Side-chain edits to an antibody Fv directed at a CARD domain-containing protein

The target was a CARD domain-containing protein from Percomorphaceae.

Target sequence: MDKLNSVRRQFIKGVTEPVLNQLLDKLLECKIINDEEMESAKVRNTDKARDVIDTVRKKGAKASSVLIAALCEVDPCLFRELRLR

Starting Fv, with each chain numbered sequentially: VH: QVQLPESGPRLVKPSETLSLTCSVSGESVGGLLDFWTWIRQHPGKGLEWIGNILGPRFTIYSPSLKTRLTISIDTSKNQFYLRLNSATAADTAVYYCARAKLLFTPSGGPYLLMDVWGQGTTVTVSS VL: DIVMTQSPLSLPVTPGEPASISCRSSQSLVDFDGNNQLDWYLQKPGQSPQLLIYLASKRFSGVPDRFSGSGSGTYFTLKISRVEAEDVGVYYCMQSLEDPDTFGQGTKVEIK

Predicted complex (target, then binder):
Amino acid sequence: MDKLNSVRRQFIKGVTEPVLNQLLDKLLECKIINDEEMESAKVRNTDKARDVIDTVRKKGAKASSVLIAALCEVDPCLFRELRLR
Amino acid sequence: QVQLPESGPRLVKPSETLSLTCSVSGESVGGLLDFWTWIRQHPGKGLEWIGNILGPRFTIYSPSLKTRLTISIDTSKNQFYLRLNSATAADTAVYYCARAKLLFTPSGGPYLLMDVWGQGTTVTVSS
Amino acid sequence: DIVMTQSPLSLPVTPGEPASISCRSSQSLVDFDGNNQLDWYLQKPGQSPQLLIYLASKRFSGVPDRFSGSGSGTYFTLKISRVEAEDVGVYYCMQSLEDPDTFGQGTKVEIK
């Protein structure tokens, strides 16, 4: 089940930078990403949304579930638009 | 110590809703680090994963039960719930709740481990 | 769904002797990191299941070292080097690589 792959483009286009920063904070808190990955997403990548979703997808289905649940908390409207059910 | 007692009616009539509660102590249910899980075991048979919930709203359901199944959380009571609509005799089973905890390893992850289980509650669906 | 098949389904054992249980999956359980997402559970009589082995070969906290897991891909084995009376019960393998998580049918281990 790769729910993030099916919504990758829509997530990248729809997520705002404030939401993305909140998602990064939650991913760090949940240990899905580490401090190095957090800094890389903020500094080295001009398309942070793409880097975040692809990094999480590479870590597997359980990591993807954490991102989806975090999105539901932080941006319920985008969550519904993506139909992540 | 985390404990997960299940509770609810032991007898359910066909076509009614099977409803169970898992009362969690020793840990909060609303976070993003644990998947709160329901599993069942049919008489004389093995274990069947039903579904889980992560945070207050993200659920994953077994495809075979998805159309009848609702799992939810009440963080103020520190409980999570199973509702299975339109019960039939095939839903007769022992129902367990479990905590599936995220584990991170140097070689990869995260992985889910069902490391704490409730004691189980038997539900019979019968006239 | 990934189908998990255990063998044997019933395993009478003599205390002090080794026991071996196999589990076969309908597809590879190797994840992107090269780990096998295969766990083993024991359900003792009248009790809830308890985790024994995760990632095919890693013993969970508090599990005696007489229990060991091995295997990769589609074929896995749980071994008990020296069976004790407290080891009776039903053993289940489970995959968590893909949703839904799926269990084998169980192997009932009992003293003969």

Binding was never measured, and all structures and effects described here are computed predictions.

The first candidate, VL Asp99→Arg in CDR-L3, was predicted to hold the target far more loosely than the starting design. Asp99 had formed a salt bridge with target Lys62, and with arginine the complex could not be modelled reliably. Reversing the charge presumably replaced attraction to the lysine with repulsion. The starting design remained the incumbent.

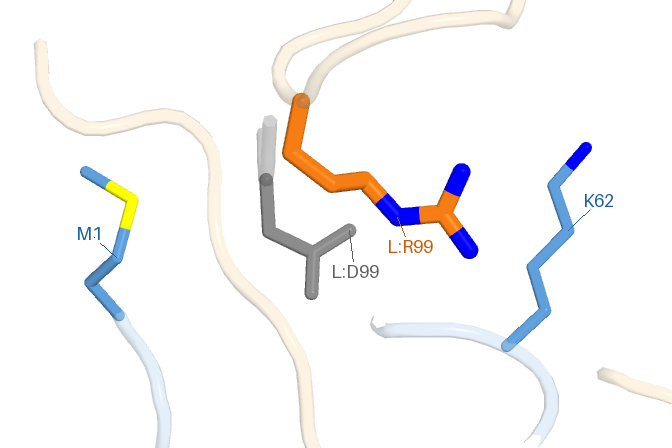
VL Asp99→Arg with target Met1 and Lys62, showing the old side chain in gray, the new one in orange and target residues in blue. Dashes in these pictures mark polar contacts in a single prediction; some don't hold up in repeat predictions, and the text doesn't count them.

With VH Phe58→Tyr in CDR-H2, the binder was likely tighter than the incumbent. Phenylalanine had rested against the helical target residues Ser65, Ile68 and Ala69. Tyrosine kept these contacts, reached Phe79 and formed a hydrogen bond to Lys3, while VH Pro110 gained contact with target Ile32. The hydroxyl apparently supplied a polar partner without sacrificing the ring's packing. This candidate became the incumbent.

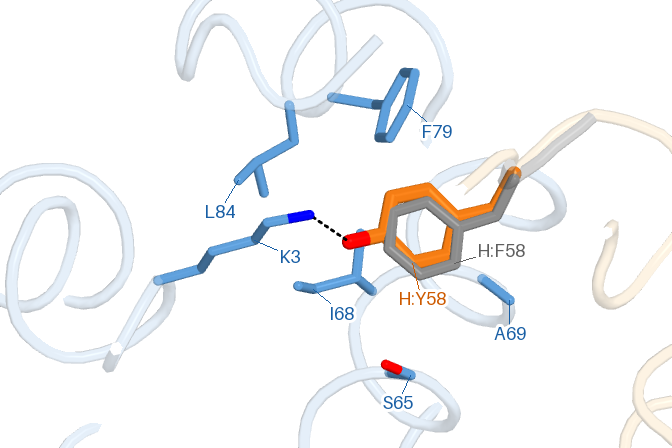
VH Phe58→Tyr with target Lys3, Ser65, Ile68, Ala69, Phe79 and Leu84.

VL Asp31→Arg in CDR-L1 left predicted binding essentially unaltered. The aspartate had no persistent contact with the target, and arginine only grazed target Lys59. The position seemed too peripheral for its charge to matter, and the edit was not kept.

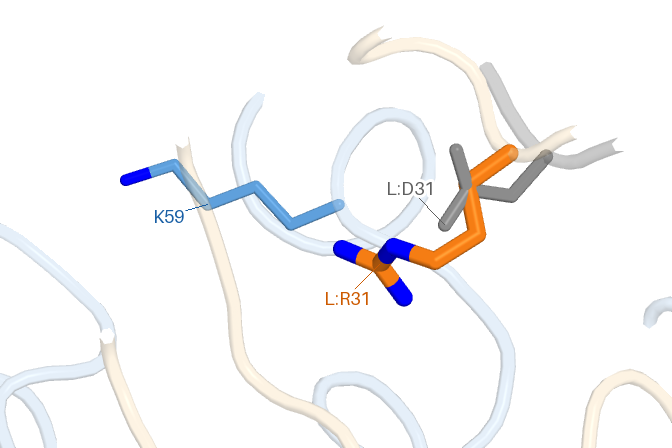
VL Asp31→Arg with target Lys59.

After VH Gly55→Ser in CDR-H2, the modelled binder held on much more loosely than the incumbent. Glycine had lightly brushed target Glu73, whereas serine brushed Ala69, and VH Leu32 lost its packing against target Ala69 and Ala70. Even a small side chain may have disturbed the fit against this helix, or the loop may have needed a backbone conformation that glycine adopts most easily. The edit was rejected.

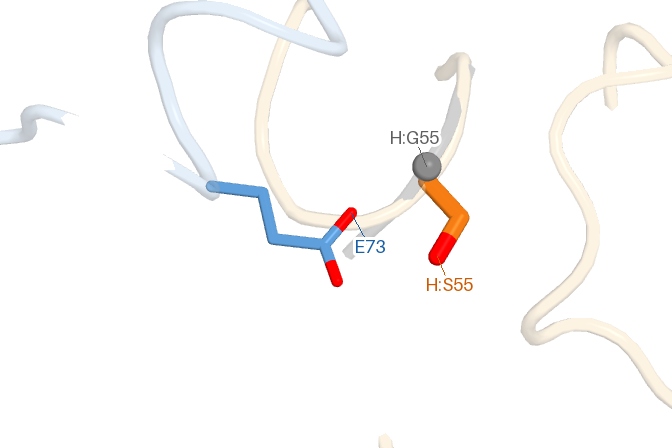
VH Gly55→Ser with target Glu73.

The candidate carrying VH Tyr58→Asp was likely far looser than the incumbent. Tyrosine had bonded to target Lys3 and covered Ser65, Ile68, Ala69 and Phe79, while aspartate gave no dependable bound structure. A short, charged side chain was probably a poor match for this largely nonpolar patch, despite the nearby lysine. Tyr58 was retained.

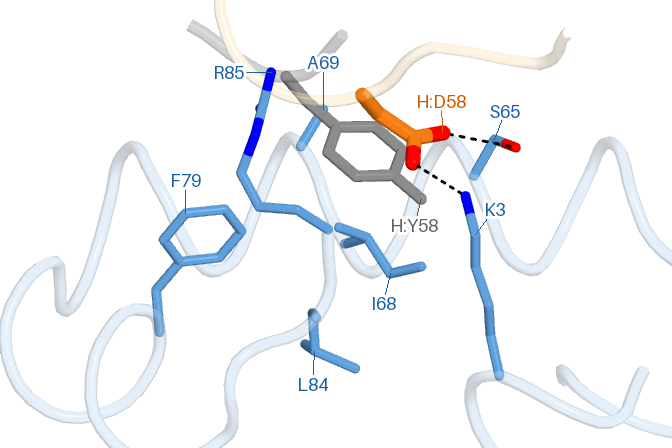
VH Tyr58→Asp with target Lys3, Ser65, Ile68, Ala69 and Phe79.

VH Leu33→Tyr in CDR-H1 produced weaker predicted binding. Leucine had lain against target Cys30, and tyrosine preserved that contact while adding packing and a hydrogen bond with Glu29. The contacts did not explain the decline, but they showed that an extra hydrogen bond need not improve a design. The incumbent was unchanged.

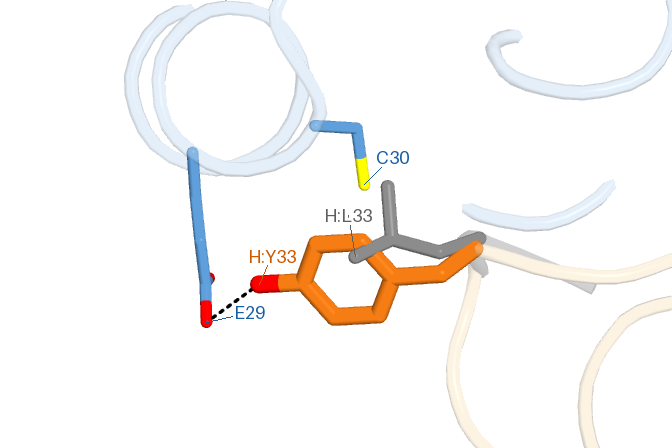
VH Leu33→Tyr with target Glu29 and Cys30.

After VH Phe104→Glu in CDR-H3, the binder was expected to hold the target about as tightly as the incumbent. Phenylalanine had contacted the target loop residues Lys31 and Ile32, and glutamate kept only Lys31, without a salt bridge. VH Phe35 gained contact with target Lys62 and Val66, and VH Pro110 shifted from Lys62 to Lys59. These adjustments may have offset the loss of the ring. The edit was not adopted.

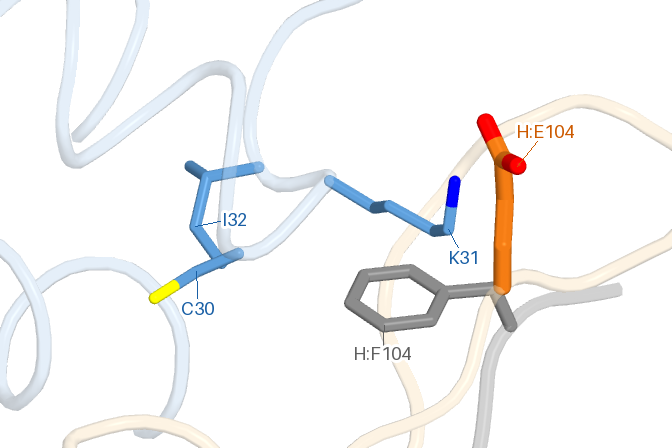
VH Phe104→Glu with target Cys30, Lys31 and Ile32.

With VH Arg57→Tyr in CDR-H2, the binder was likely looser than the incumbent. Arginine had leaned on target Cys72. Tyrosine contacted Ala69, Cys72 and Glu73 and hydrogen-bonded to Glu73, but neighbouring VH Pro56 lost its own contact with that glutamate. This loss, or the removal of a positive charge near an acidic residue, may have outweighed the gains. Arg57 stayed.

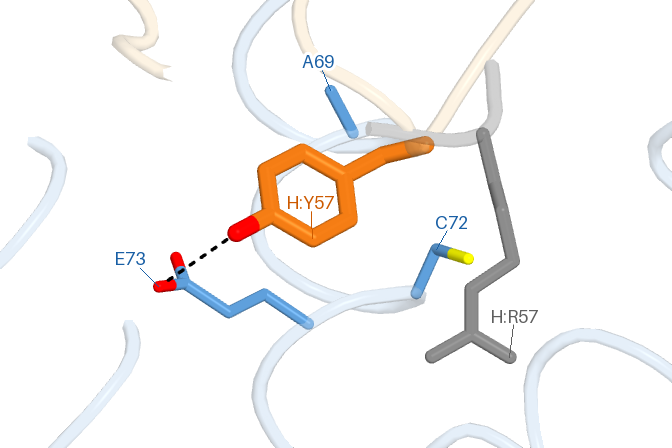
VH Arg57→Tyr with target Ala69, Cys72 and Glu73.

VL Glu98→Pro in CDR-L3 produced no appreciable change in predicted binding. Both residues made only glancing contact with target Met1. Unlike the adjacent VL Asp99, this acidic residue had no salt bridge to lose, which probably explained the tolerance. The incumbent stood.

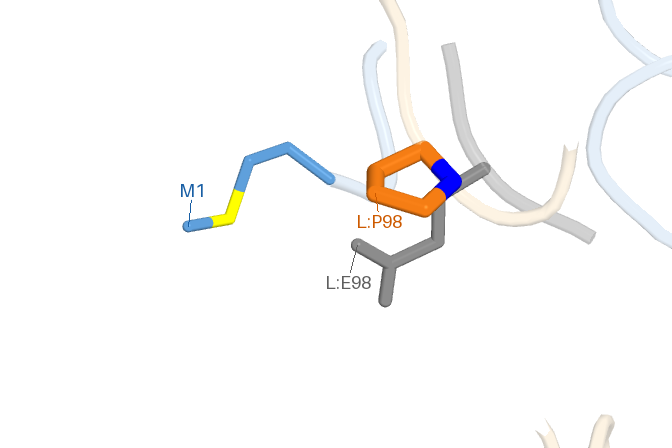
VL Glu98→Pro with target Met1.

After VH Leu54→Phe in CDR-H2, the predicted hold on the target was far looser than the incumbent's. Leucine had sat against target Ser65, Val66 and Ala69, and no credible binding arrangement emerged with phenylalanine. Because both side chains are hydrophobic, the result pointed to shape, with the larger, rigid ring probably unable to fit so close to the helix. The edit was discarded.

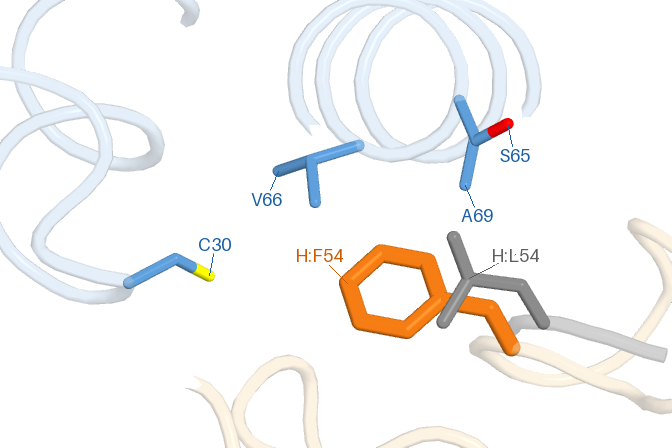
VH Leu54→Phe with target Cys30, Ser65, Val66 and Ala69.

The VH Phe35→Tyr candidate, edited in CDR-H1, was likely a weaker binder than the incumbent. Both rings contacted target Ser65, and tyrosine added a hydrogen bond to the backbone of Lys62. The contacts alone did not account for the outcome, although burying a hydroxyl can cost more in lost hydration than its new bond returns. Phe35 was kept.

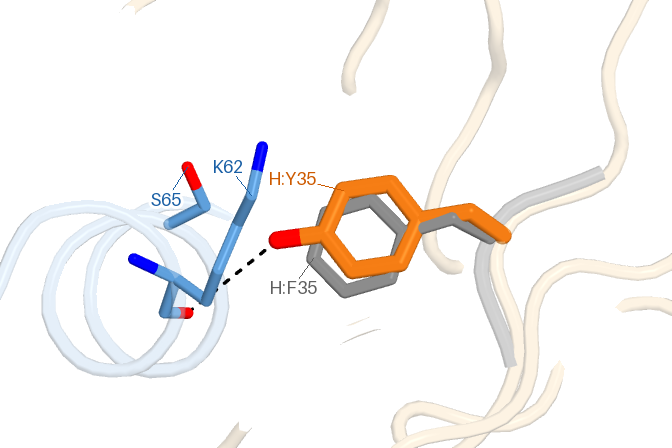
VH Phe35→Tyr with target Lys62 and Ser65.

VH Gly55→Glu produced much weaker predicted binding. Glycine had been in marginal contact with target Glu73, and with glutamate the binder could not be placed with confidence. Repulsion between the acids may have contributed, but neutral serine had also been very costly here. The common cause was more plausibly a need for glycine's small size or flexibility, and Gly55 remained.

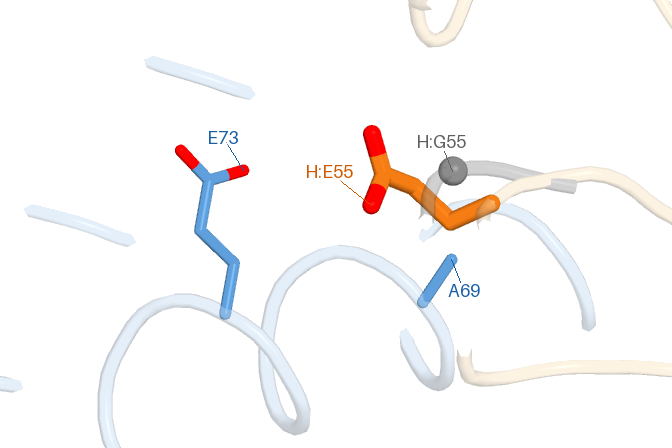
VH Gly55→Glu with target Ala69 and Glu73.

After VH Tyr58→Val, the binder was predicted to grip the target far more loosely than the incumbent. No trustworthy complex was obtained in place of tyrosine's bond to target Lys3 and its packing on Ser65, Ile68, Ala69 and Phe79. Taken with the aspartate result, this suggested that the site needed the reach and broad face of an aromatic ring, and that hydrophobicity alone was insufficient. The edit was dropped.

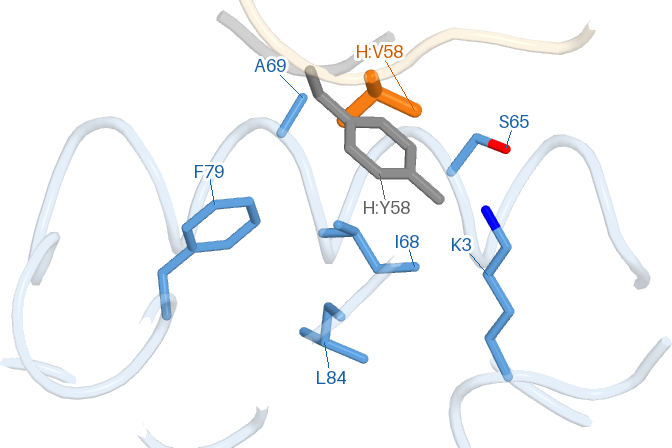
VH Tyr58→Val with target Lys3, Ser65, Ile68, Ala69, Phe79 and Leu84.

With VL Asp99→Ile, the binder was likely much looser than the incumbent. The salt bridge to target Lys62 disappeared, and isoleucine found no lasting contact. VL Ser96 gained a backbone hydrogen bond with Lys62, while VH Pro110 lost contact with it. Since a neutral replacement was very costly, as the positive one had been, the salt bridge itself appeared important. Asp99 was preserved.

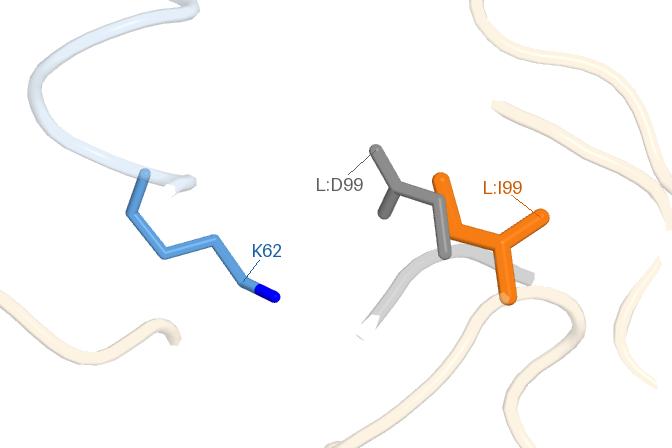
VL Asp99→Ile with target Lys62.

VH Phe35→Asn weakened predicted binding. Phenylalanine had touched target Ser65, whereas the shorter, polar asparagine did not consistently reach the target. Both replacements tried here had added polarity and lost ground, consistent with a preference for a wholly nonpolar ring. The incumbent was retained.

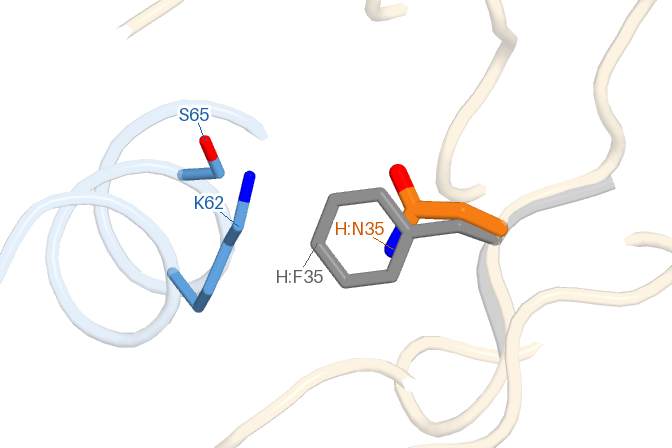
VH Phe35→Asn with target Lys62 and Ser65.

After VH Leu54→Lys, the binder was expected to hold on far more loosely than the incumbent. Leucine's packing against target Ser65, Val66 and Ala69 gave way to a complex whose geometry was uncertain. Lysine would have brought a long, charged side chain to a mostly nonpolar surface. Together with the phenylalanine result, this implied a site selective for both size and chemistry, and Leu54 was kept.

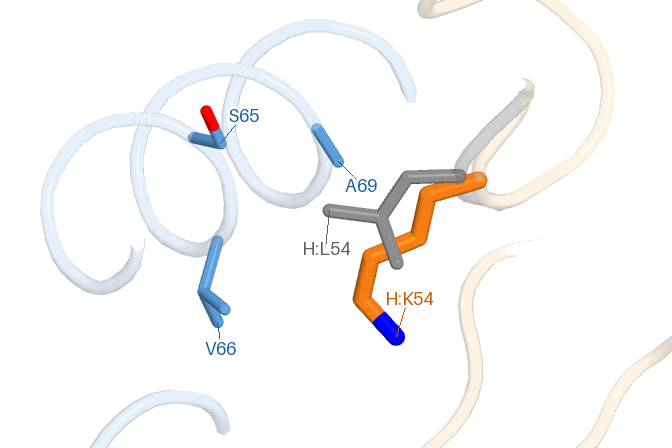
VH Leu54→Lys with target Ser65, Val66 and Ala69.

The candidate with VH Leu32→Ile in CDR-H1 was likely looser than the incumbent. Leucine had spanned target Lys26, Cys30, Ala69 and Ala70. Isoleucine retained Cys30 and picked up Val66 but lost the others. The two residues are isomers, so branching closer to the backbone probably spoiled the fit. The edit was not carried forward.

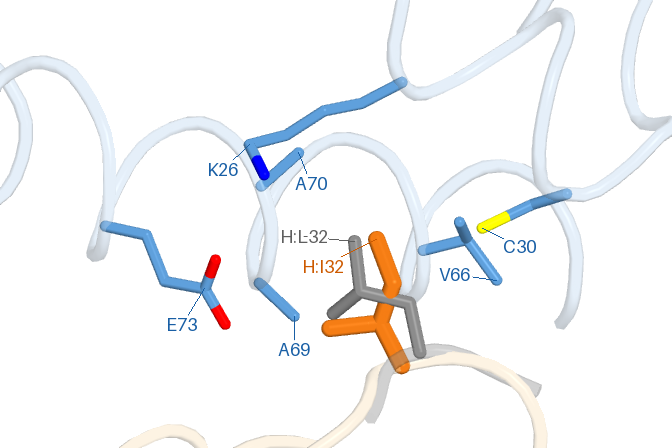
VH Leu32→Ile with target Lys26, Cys30, Val66, Ala69 and Ala70.

VH Pro110→Ile in CDR-H3 produced tighter predicted binding. Proline had contacted target Ile32, Lys62 and Ala63, whereas isoleucine lay against Lys59. VH Phe35 and VH Leu102 gained packing on target Lys62, and VL Phe32 on Lys59, although VH Pro56 lost contact with Glu73. Removing proline's backbone constraint may have let the surrounding side chains settle around the lysines, whose long hydrocarbon stems offer nonpolar surface. This candidate became the incumbent.

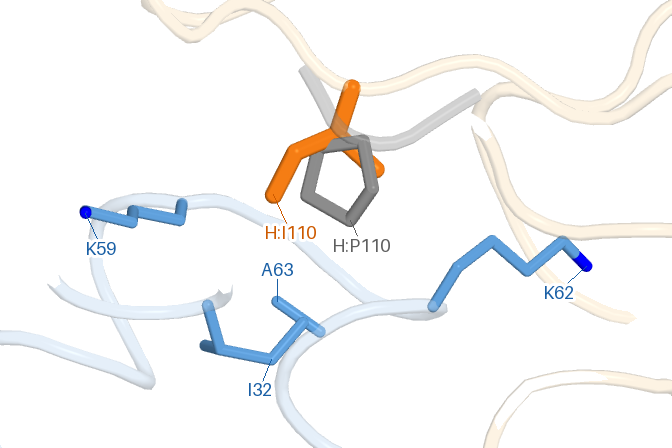
VH Pro110→Ile with target Ile32, Lys59, Lys62 and Ala63.

The best design overall combined VH Phe58→Tyr and VH Pro110→Ile. It was predicted to bind far better than the starting design, and its interface was modelled with moderate confidence.

Final Fv: VH: QVQLPESGPRLVKPSETLSLTCSVSGESVGGLLDFWTWIRQHPGKGLEWIGNILGPRYTIYSPSLKTRLTISIDTSKNQFYLRLNSATAADTAVYYCARAKLLFTPSGGIYLLMDVWGQGTTVTVSS VL: DIVMTQSPLSLPVTPGEPASISCRSSQSLVDFDGNNQLDWYLQKPGQSPQLLIYLASKRFSGVPDRFSGSGSGTYFTLKISRVEAEDVGVYYCMQSLEDPDTFGQGTKVEIK

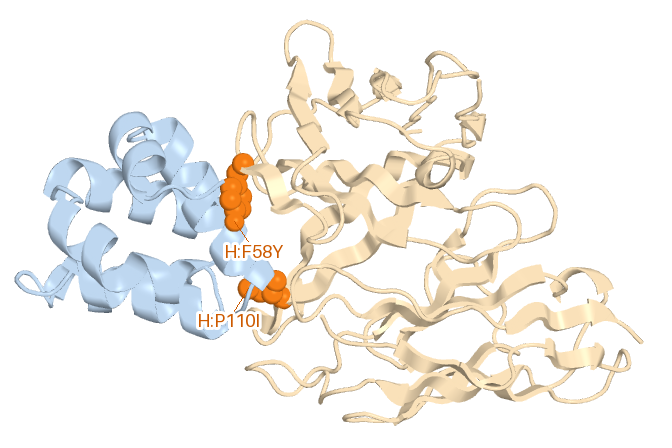
The whole final complex, with the target in pale blue, the binder in pale orange and the side chains that differ from the start as orange spheres.

The predictions favored a binder that paired acidic residues with target Lys62 and fitted nonpolar side chains closely against the helical surface from Ser65 to Ala70. Lys62 formed salt bridges with VL Asp99 and VL Asp101, of which only Asp99 was tested, and it was flanked by VH Phe35, Leu102 and Leu112. VH position 58 needed an aromatic ring, preferably tyrosine, which in the final model bonded to target Lys3 and covered Ser65, Ile68, Ala69, Phe79 and Leu84. Isoleucine was preferred to proline at VH 110, beside target Lys59. Among the residues tried, the models also favored leucine at VH 32, 33 and 54, phenylalanine at VH 35, glycine at VH 55 and arginine at VH 57, although that arginine ended up near the like charge of target Arg80.

The predictions argued most strongly against removing the charge of VL Asp99, shrinking VH Tyr58, putting bulk or charge at VH 54, or adding a side chain at VH 55. They also disfavored tyrosine at VH 33, 35 and 57, even though it formed a new hydrogen bond in each case. VL 31, VL 98 and VH 104 each tolerated the substitution tried, with no predicted gain.